Interviewer: The target is a phosphomannomutase from Gammaproteobacteria, possibly a single domain of it: MLLAAAGEGVISTLVKALPQRFTHSDRIQSFATEKSQMMIAEGKSDLANLLTLLGFDNVEIKSVDETDGLRITLSDQRIVHLRPSGNAPELRCYVEADSYENSKDCVERSLRYVQSL

The starting design is a 93-residue minibinder: SLSSSEMEIKANAMQKAMREAAKEIKKEGISAENAADIFLDKTLEKEGFDKNDIVDLLKNGYLTEIDIEYFLNKAFGDDADKVAEKFVKKVNS

Computed backbone of the complex, before any changes:
Amino acid sequence: MLLAAAGEGVISTLVKALPQRFTHSDRIQSFATEKSQMMIAEGKSDLANLLTLLGFDNVEIKSVDETDGLRITLSDQRIVHLRPSGNAPELRCYVEADSYENSKDCVERSLRYVQSL
Amino acid sequence: SLSSSEMEIKANAMQKAMREAAKEIKKEGISAENAADIFLDKTLEKEGFDKNDIVDLLKNGYLTEIDIEYFLNKAFGDDADKVAEKFVKKVNS
């Protein structure tokens, strides 16, 4: 209703009153499962180095969830989630950030790095 | 057409609606075979969206099939990619 019924000004005001959480997800295909597993394992052994390679500089790690690949929560509240596919030679990346452009840029940058491996 | 800023706001609201719809699907035990149609119906109920809103977000890249799979992953695990593919096909039909 708010987006459908209201002009840009009203929508902007309501969004500013809510916590801002924007997300984007994408994948790279033709990426061997073994490469995903090795990248995840190496990342687990040195998360700070992984974050640097993905371009997440000047942030602290707040928490890590390893139950499905690597889901890292950062001190600026961004989330980076690298997920190997169970069904195909693919690696998937999900990012939550303070703007859509930031989330999309982070995903693209992360997958560009993974593609280079 | 909507500005970039307006598209982002709509995308955020749509993703919230889709996350809520996916939680309901999991709670209700909806099968993967029936999920795409039900996920569409539940998503559209949340904020007065219509199917064209989803089409526009997909067309302009503010929503991807991989986002939809991500939202459905807790409900369907390995089947989430097939449900997401069927959903996108249904929406674009």

Where do they meet?

Designer: All structures and binding outcomes here are computed, not measured. The site is mostly strands, including target Phe22 through Arg27, His81, Arg83, Arg92 and Tyr94, with nearby loops and the helical Tyr100. The binder faces it chiefly with helices 1 and 4. This design is our first reference, and each candidate makes swaps in the best binder so far.

Interviewer: Verdict on Ile9→Val with Glu69→Leu?

Designer: Predicted to be strongly detrimental, with no reliable pose. In the reference, binder Ile9 in helix 1 rests on target Val15, and binder Glu69 in helix 4 forms salt bridges with target Arg83 and Arg92. Leucine cannot pair with those charges, a plausible cause, though the swaps aren't separated.

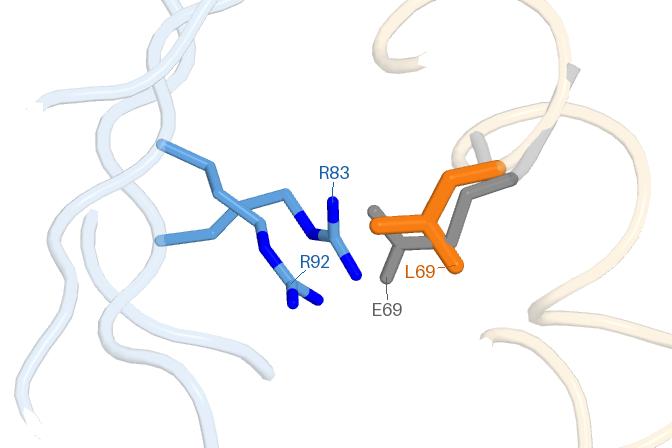
Glu69→Leu laid onto the earlier pose by target Arg83 and Arg92, with the old side chain gray, the new one orange and target residues blue. In every panel, a dashed line is a polar contact in that particular model; the text follows the consensus of the predictions, so the two can differ.

Interviewer: Are Asn12→Ser and Glu47→Gly tolerated without loss of affinity?

Designer: Yes, and predicted affinity even improves, so this becomes the reference. Binder Ser12, in helix 1, keeps asparagine's packing on target Phe22 and adds a hydrogen bond to the backbone of target Arg21. The shorter side chain may fit better there. Binder loop position 47 goes from grazing target Met1 to no lasting contact, but could still contribute.

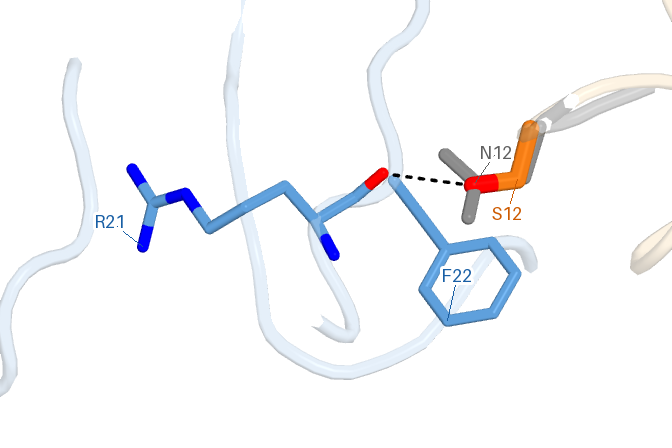
Asn12→Ser beside target Arg21 and Phe22.

Interviewer: What is the expected binding outcome of Ile66→Leu?

Designer: Probably improved binding, and we carry it forward. Both side chains lie in helix 4 against target Ser25, Asp26, Arg27 and Arg92. Elsewhere, binder Glu8 gains packing on target Phe22, while binder Arg19 and Thr64 lose hydrogen bonds. The contacts don't clearly explain the gain; leucine's shape or greater helix preference might.

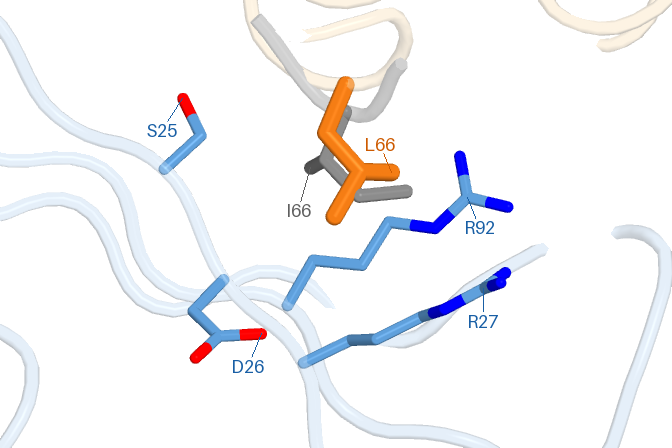
Ile66→Leu against target Ser25, Asp26, Arg27 and Arg92.

Interviewer: Verdict on Tyr62→Arg with Leu66→Arg?

Designer: Heavily detrimental in the prediction, which settles on no dependable complex. Binder Tyr62, in a loop, had lain against target Tyr100, and that ring pairing is removed. Arginine at 66 would also bring positive charge toward target Arg27 and Arg92. Either could be responsible.

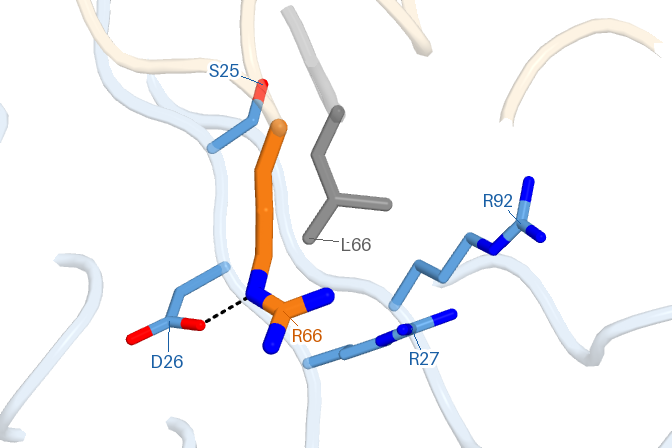
Leu66→Arg with target Ser25, Asp26, Arg27 and Arg92.

Interviewer: Is Glu45→Lys tolerated without loss of affinity?

Designer: Yes, with predicted affinity about unchanged, and the reference stays. This helix 2 position makes no lasting contact with either side chain, which probably explains why reversing its charge matters little. Binder Ile9 picks up packing on target Val15 and Lys16, to no evident benefit.

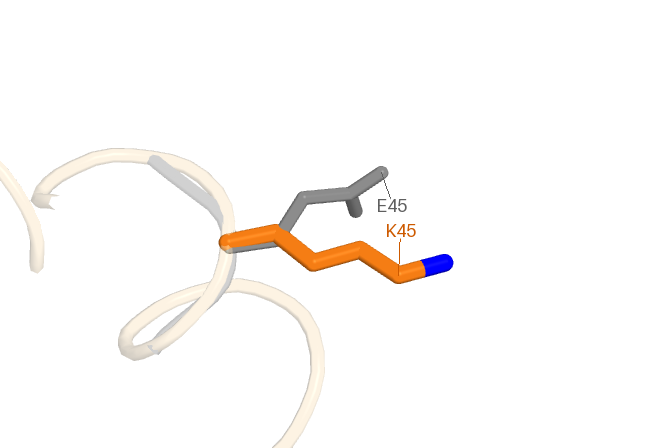
Glu45→Lys, with the old binder laid onto the new pose and no target residue near enough to draw.

Interviewer: What is the expected binding outcome of Tyr62→Trp with Tyr70→Thr?

Designer: Probably much diminished binding, and the placement becomes uncertain. Binder Tyr70, in helix 4, hydrogen-bonds to target Arg71 and His81 and lies against target His81, Arg83 and Tyr94. Threonine is likely too short to span them. Tryptophan keeps position 62 aromatic, but its bulk may also hurt.

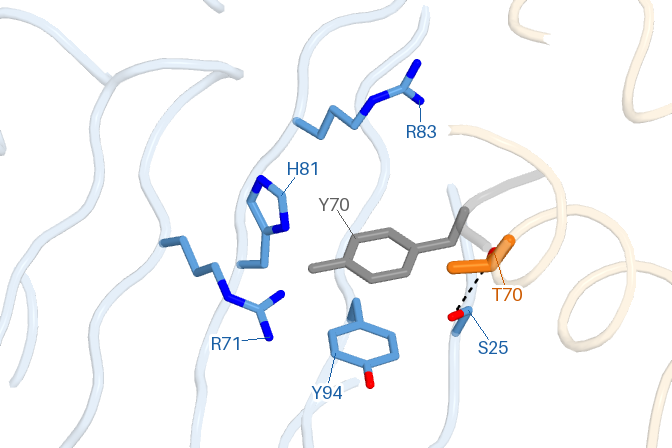
Tyr70→Thr amid target Ser25, Arg71, His81, Arg83 and Tyr94.

Interviewer: Verdict on Asn73→Asp with Asp78→Gln?

Designer: Predicted to be very detrimental. Binder Asn73, in helix 4, only brushes target Asp68 and Arg83. Aspartate forms a salt bridge with that arginine but sits near the like charge of target Asp68. In helix 5, binder position 78 loses its backbone hydrogen bond to target Asn87, and binder Asp81 loses its links to target Asn87 and Arg92. Repulsion and those losses may outweigh the new bridge.

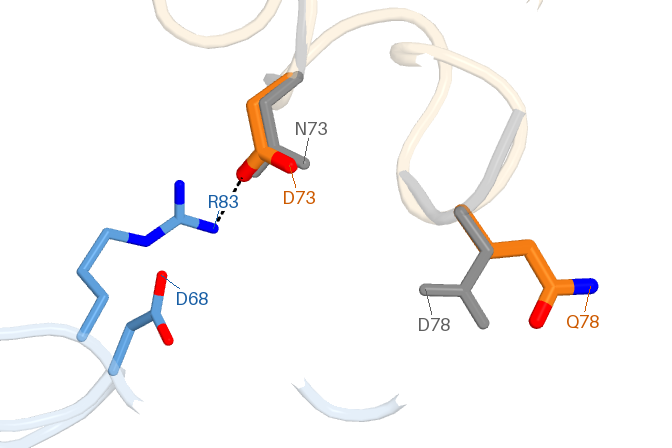
Asn73→Asp and Asp78→Gln, with the old binder laid onto the new pose and target Asp68 and Arg83 shown.

Interviewer: Are Tyr70→Glu and Glu85→Lys tolerated without loss of affinity?

Designer: No, predicted affinity falls sharply, and no convincing pose emerges. Glutamate might seem suited to target Arg71 and Arg83, but it lacks the ring that covered target His81 and Tyr94. Binder Glu85, in helix 5, had no regular target partner, so position 70 is the likelier cause.

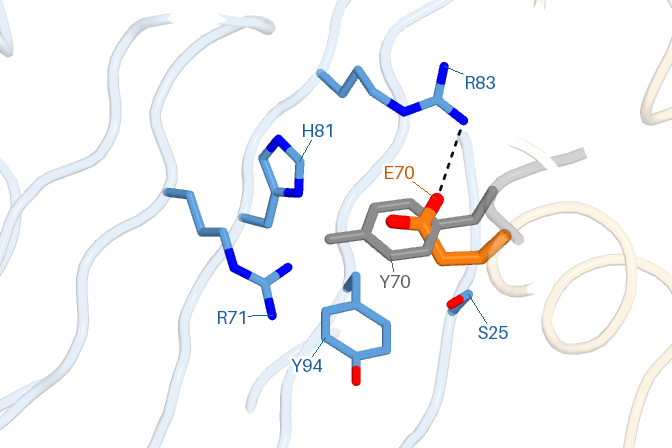
Tyr70→Glu among target Ser25, Arg71, His81, Arg83 and Tyr94.

Interviewer: What is the expected binding outcome of Ser12→Asn with Asn73→Asp?

Designer: Probably far weaker binding. Binder Asn12 still touches target Phe22, but hydrogen-bonds to target Gln20 instead of the Arg21 backbone. Binder Asp73 again pairs with target Arg83 close to target Asp68, while binder Glu69 loses its bridge to that arginine and binder Tyr70 its packing on it. The new acid may simply compete for an existing partner.

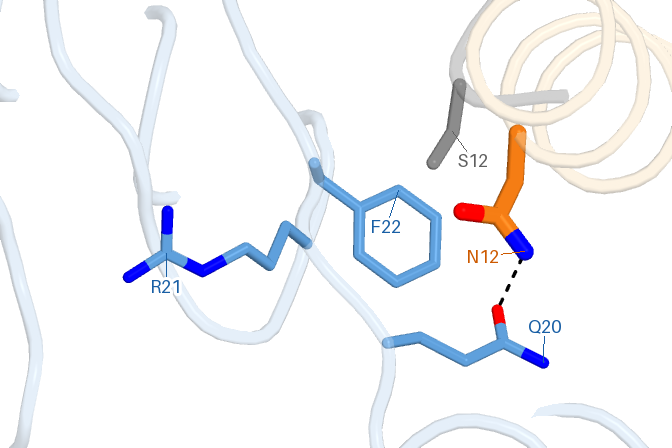
Ser12→Asn near target Gln20, Arg21 and Phe22.

Interviewer: Verdict on Glu8→His with Asp78→Glu?

Designer: Detrimental, by the prediction. Binder His8, in helix 1, leans on target Phe22 and Tyr100 as glutamate did, and binder Glu78 keeps the backbone hydrogen bond to target Asn87. The contacts leave this loss unexplained.

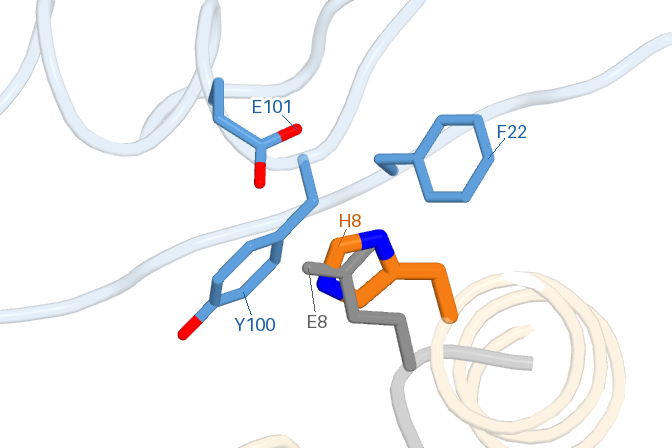
Glu8→His by target Phe22, Tyr100 and Glu101.

Interviewer: Are Glu8→Arg and Gln15→Glu tolerated without loss of affinity?

Designer: No, a large loss is predicted. Binder Arg8 keeps target Tyr100 and bridges to target Glu101, but leaves target Phe22. Further along helix 1, binder Gln15 had hydrogen-bonded to the backbone and side chain of target Thr23. Glutamate merely rests there, lacking the amide's donor group, and approaches the like-charged target Glu96. Binder Arg19 gains bonds to target Tyr94 and Glu96, apparently without compensating.

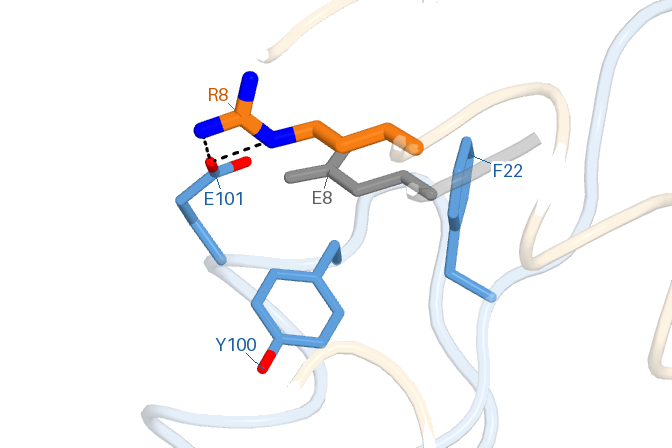
Glu8→Arg with target Phe22, Tyr100 and Glu101.

Interviewer: What is the expected binding outcome of Glu8→Val with Ser12→Tyr?

Designer: Probably greatly diminished binding. Binder Val8 only skims target Phe22 and no longer reaches target Tyr100. Binder Tyr12 lies on target Leu18 and Phe22, giving up the bond to the Arg21 backbone. Binder Gly61 and Asp78 also lose backbone bonds, suggesting that the bulky ring, the shorter valine or both shift the fit.

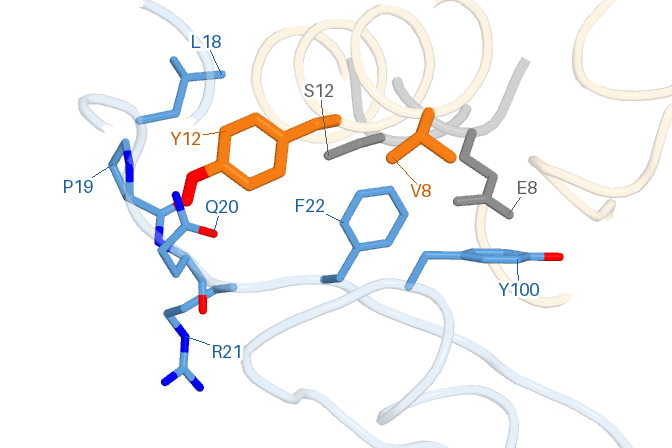
Ser12→Tyr and Glu8→Val by target Leu18 through Phe22 and Tyr100.

Interviewer: Verdict on Tyr70→Ala?

Designer: Predicted to be severely detrimental, leaving no trustworthy pose. A methyl group replaces the ring that lay on target His81, Arg83 and Tyr94, and the hydrogen bonds to target Arg71 and His81 lose their hydroxyl. This lone swap shows how much the prediction depends on binder Tyr70, consistent with the threonine and glutamate candidates.

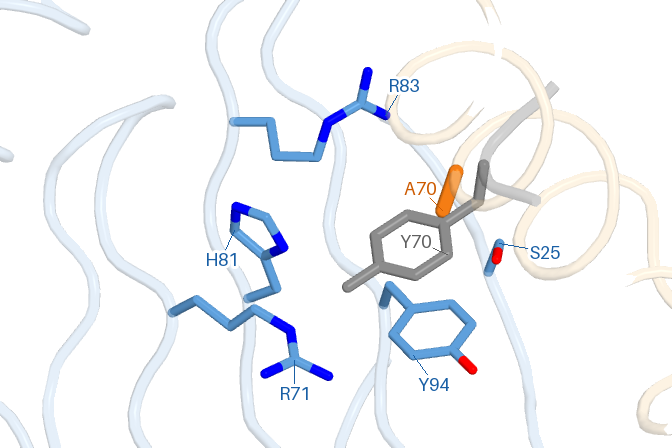
Tyr70→Ala laid onto the earlier pose, with target Ser25, Arg71, His81, Arg83 and Tyr94.

Interviewer: Are Glu8→Ala and Asn73→Tyr tolerated without loss of affinity?

Designer: No, predicted affinity drops. Binder Ala8 hardly reaches target Phe22 and Tyr100, where glutamate's longer chain lay against both. Binder Tyr73 makes only glancing contact with target Asp68, His81 and Arg83. Packing seems to be lost at one end with little added at the other.

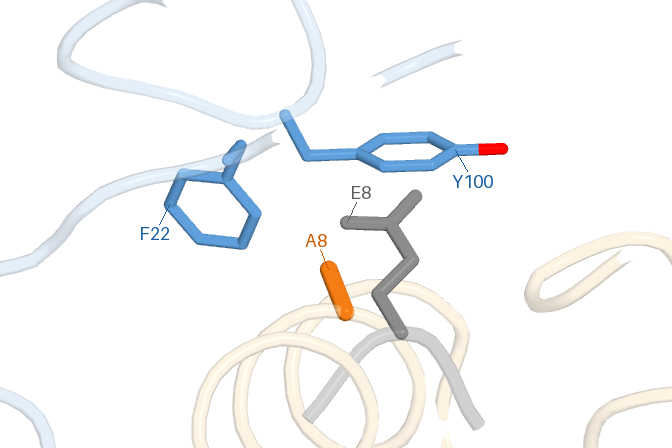
Glu8→Ala beside target Phe22 and Tyr100.

Interviewer: What is the expected binding outcome of Ile9→Ala with Ala11→Leu?

Designer: Probably improved binding, making this the new reference. Binder Ile9 by now only grazes target Phe22, so alanine gives up little. Binder Ala11, also in helix 1, had no lasting contact, whereas leucine reaches both target Phe22 and Tyr100. Covering those rings with a nonpolar side chain is the likely gain, though the swaps come together.

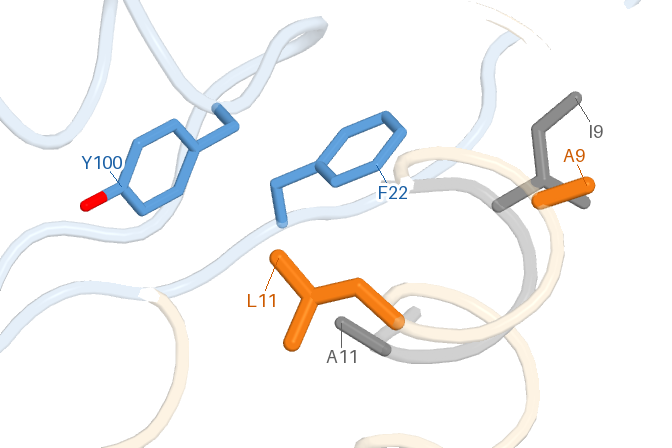
Ala11→Leu and Ile9→Ala near target Phe22 and Tyr100.

Interviewer: Verdict on Thr64→Leu with Asn73→Tyr?

Designer: Predicted to be beneficial, and both swaps enter the reference. Binder loop position 64 just brushes target His24 and Ser25 either way. Binder Tyr73 now settles against target Asp68, His81 and Arg83. Nearby, binder Glu69 gains a hydrogen bond to target Tyr94; elsewhere, binder Gln15 and Gly61 each lose one. The ring plausibly helps, but it also appeared in a losing candidate with Glu8→Ala, so its value may depend on context.

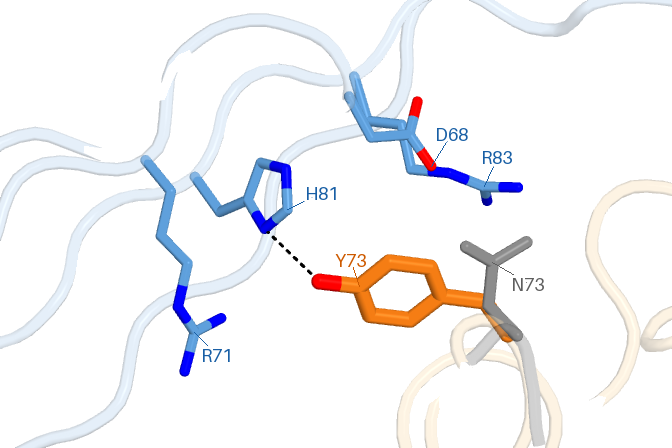
Asn73→Tyr with target Asp68, Arg71, His81 and Arg83.

Interviewer: Are Leu11→Ala and Ser12→Asn tolerated without loss of affinity?

Designer: No, predicted affinity falls steeply. Binder Ala11 loses touch with target Phe22 and Tyr100, and binder Asn12 again trades the target Arg21 backbone for target Gln20. This supports the value of leucine and serine together, without apportioning it.

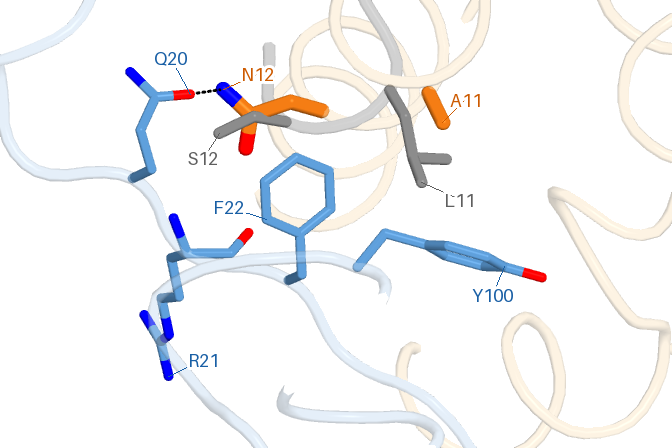
Ser12→Asn and Leu11→Ala by target Gln20, Arg21, Phe22 and Tyr100.

Interviewer: Which design comes out best overall?

Designer: The one carrying Ile9→Ala, Ala11→Leu, Asn12→Ser, Glu47→Gly, Thr64→Leu, Ile66→Leu and Asn73→Tyr. It is predicted to bind far better than the start, with a confidently modelled interface.

Its sequence is: SLSSSEMEAKLSAMQKAMREAAKEIKKEGISAENAADIFLDKTLEKGGFDKNDIVDLLKNGYLLELDIEYFLYKAFGDDADKVAEKFVKKVNS

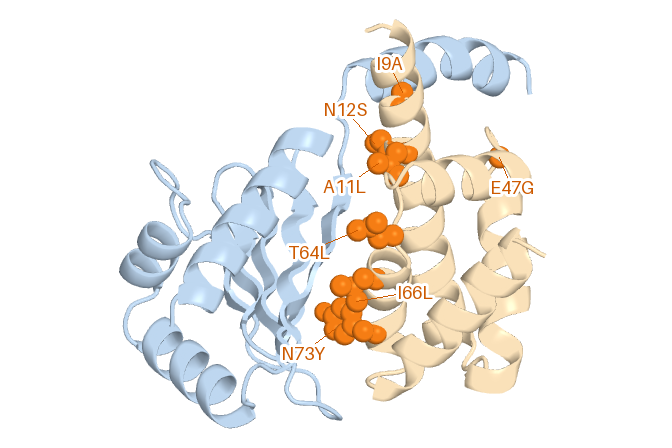
The final complex, with the target pale blue, the binder pale orange and side chains that differ from the start as orange spheres.

Interviewer: What does this target want from a binder?

Designer: The predictions favor covering target Phe22 and Tyr100 with binder Glu8 and the nonpolar Leu11, with binder Tyr62 also on Tyr100. They favor a small hydroxyl at binder position 12 and an amide at 15, bonding to the backbone of target Arg21 and Thr23 respectively.

On helix 4, they favor leucine at 66, with Asp67 hydrogen-bonding to target Ser25 and an acid at 69 for target Arg83 and Arg92. Tyrosine at 70 has the clearest support; in the best design it lies on target Thr23, Tyr94 and Glu96 and bonds to target Arg71 and Glu96. Another tyrosine can fit at 73.

Avoid stripping the ring from binder position 70. More tentatively, since the evidence comes from paired swaps, avoid shortening 8 or 11, enlarging 12, removing the acid at 69, or placing like charges together: arginine at 66, or acids at 15 and 73. A new salt bridge is no guarantee of better predicted binding when established contacts are lost with it.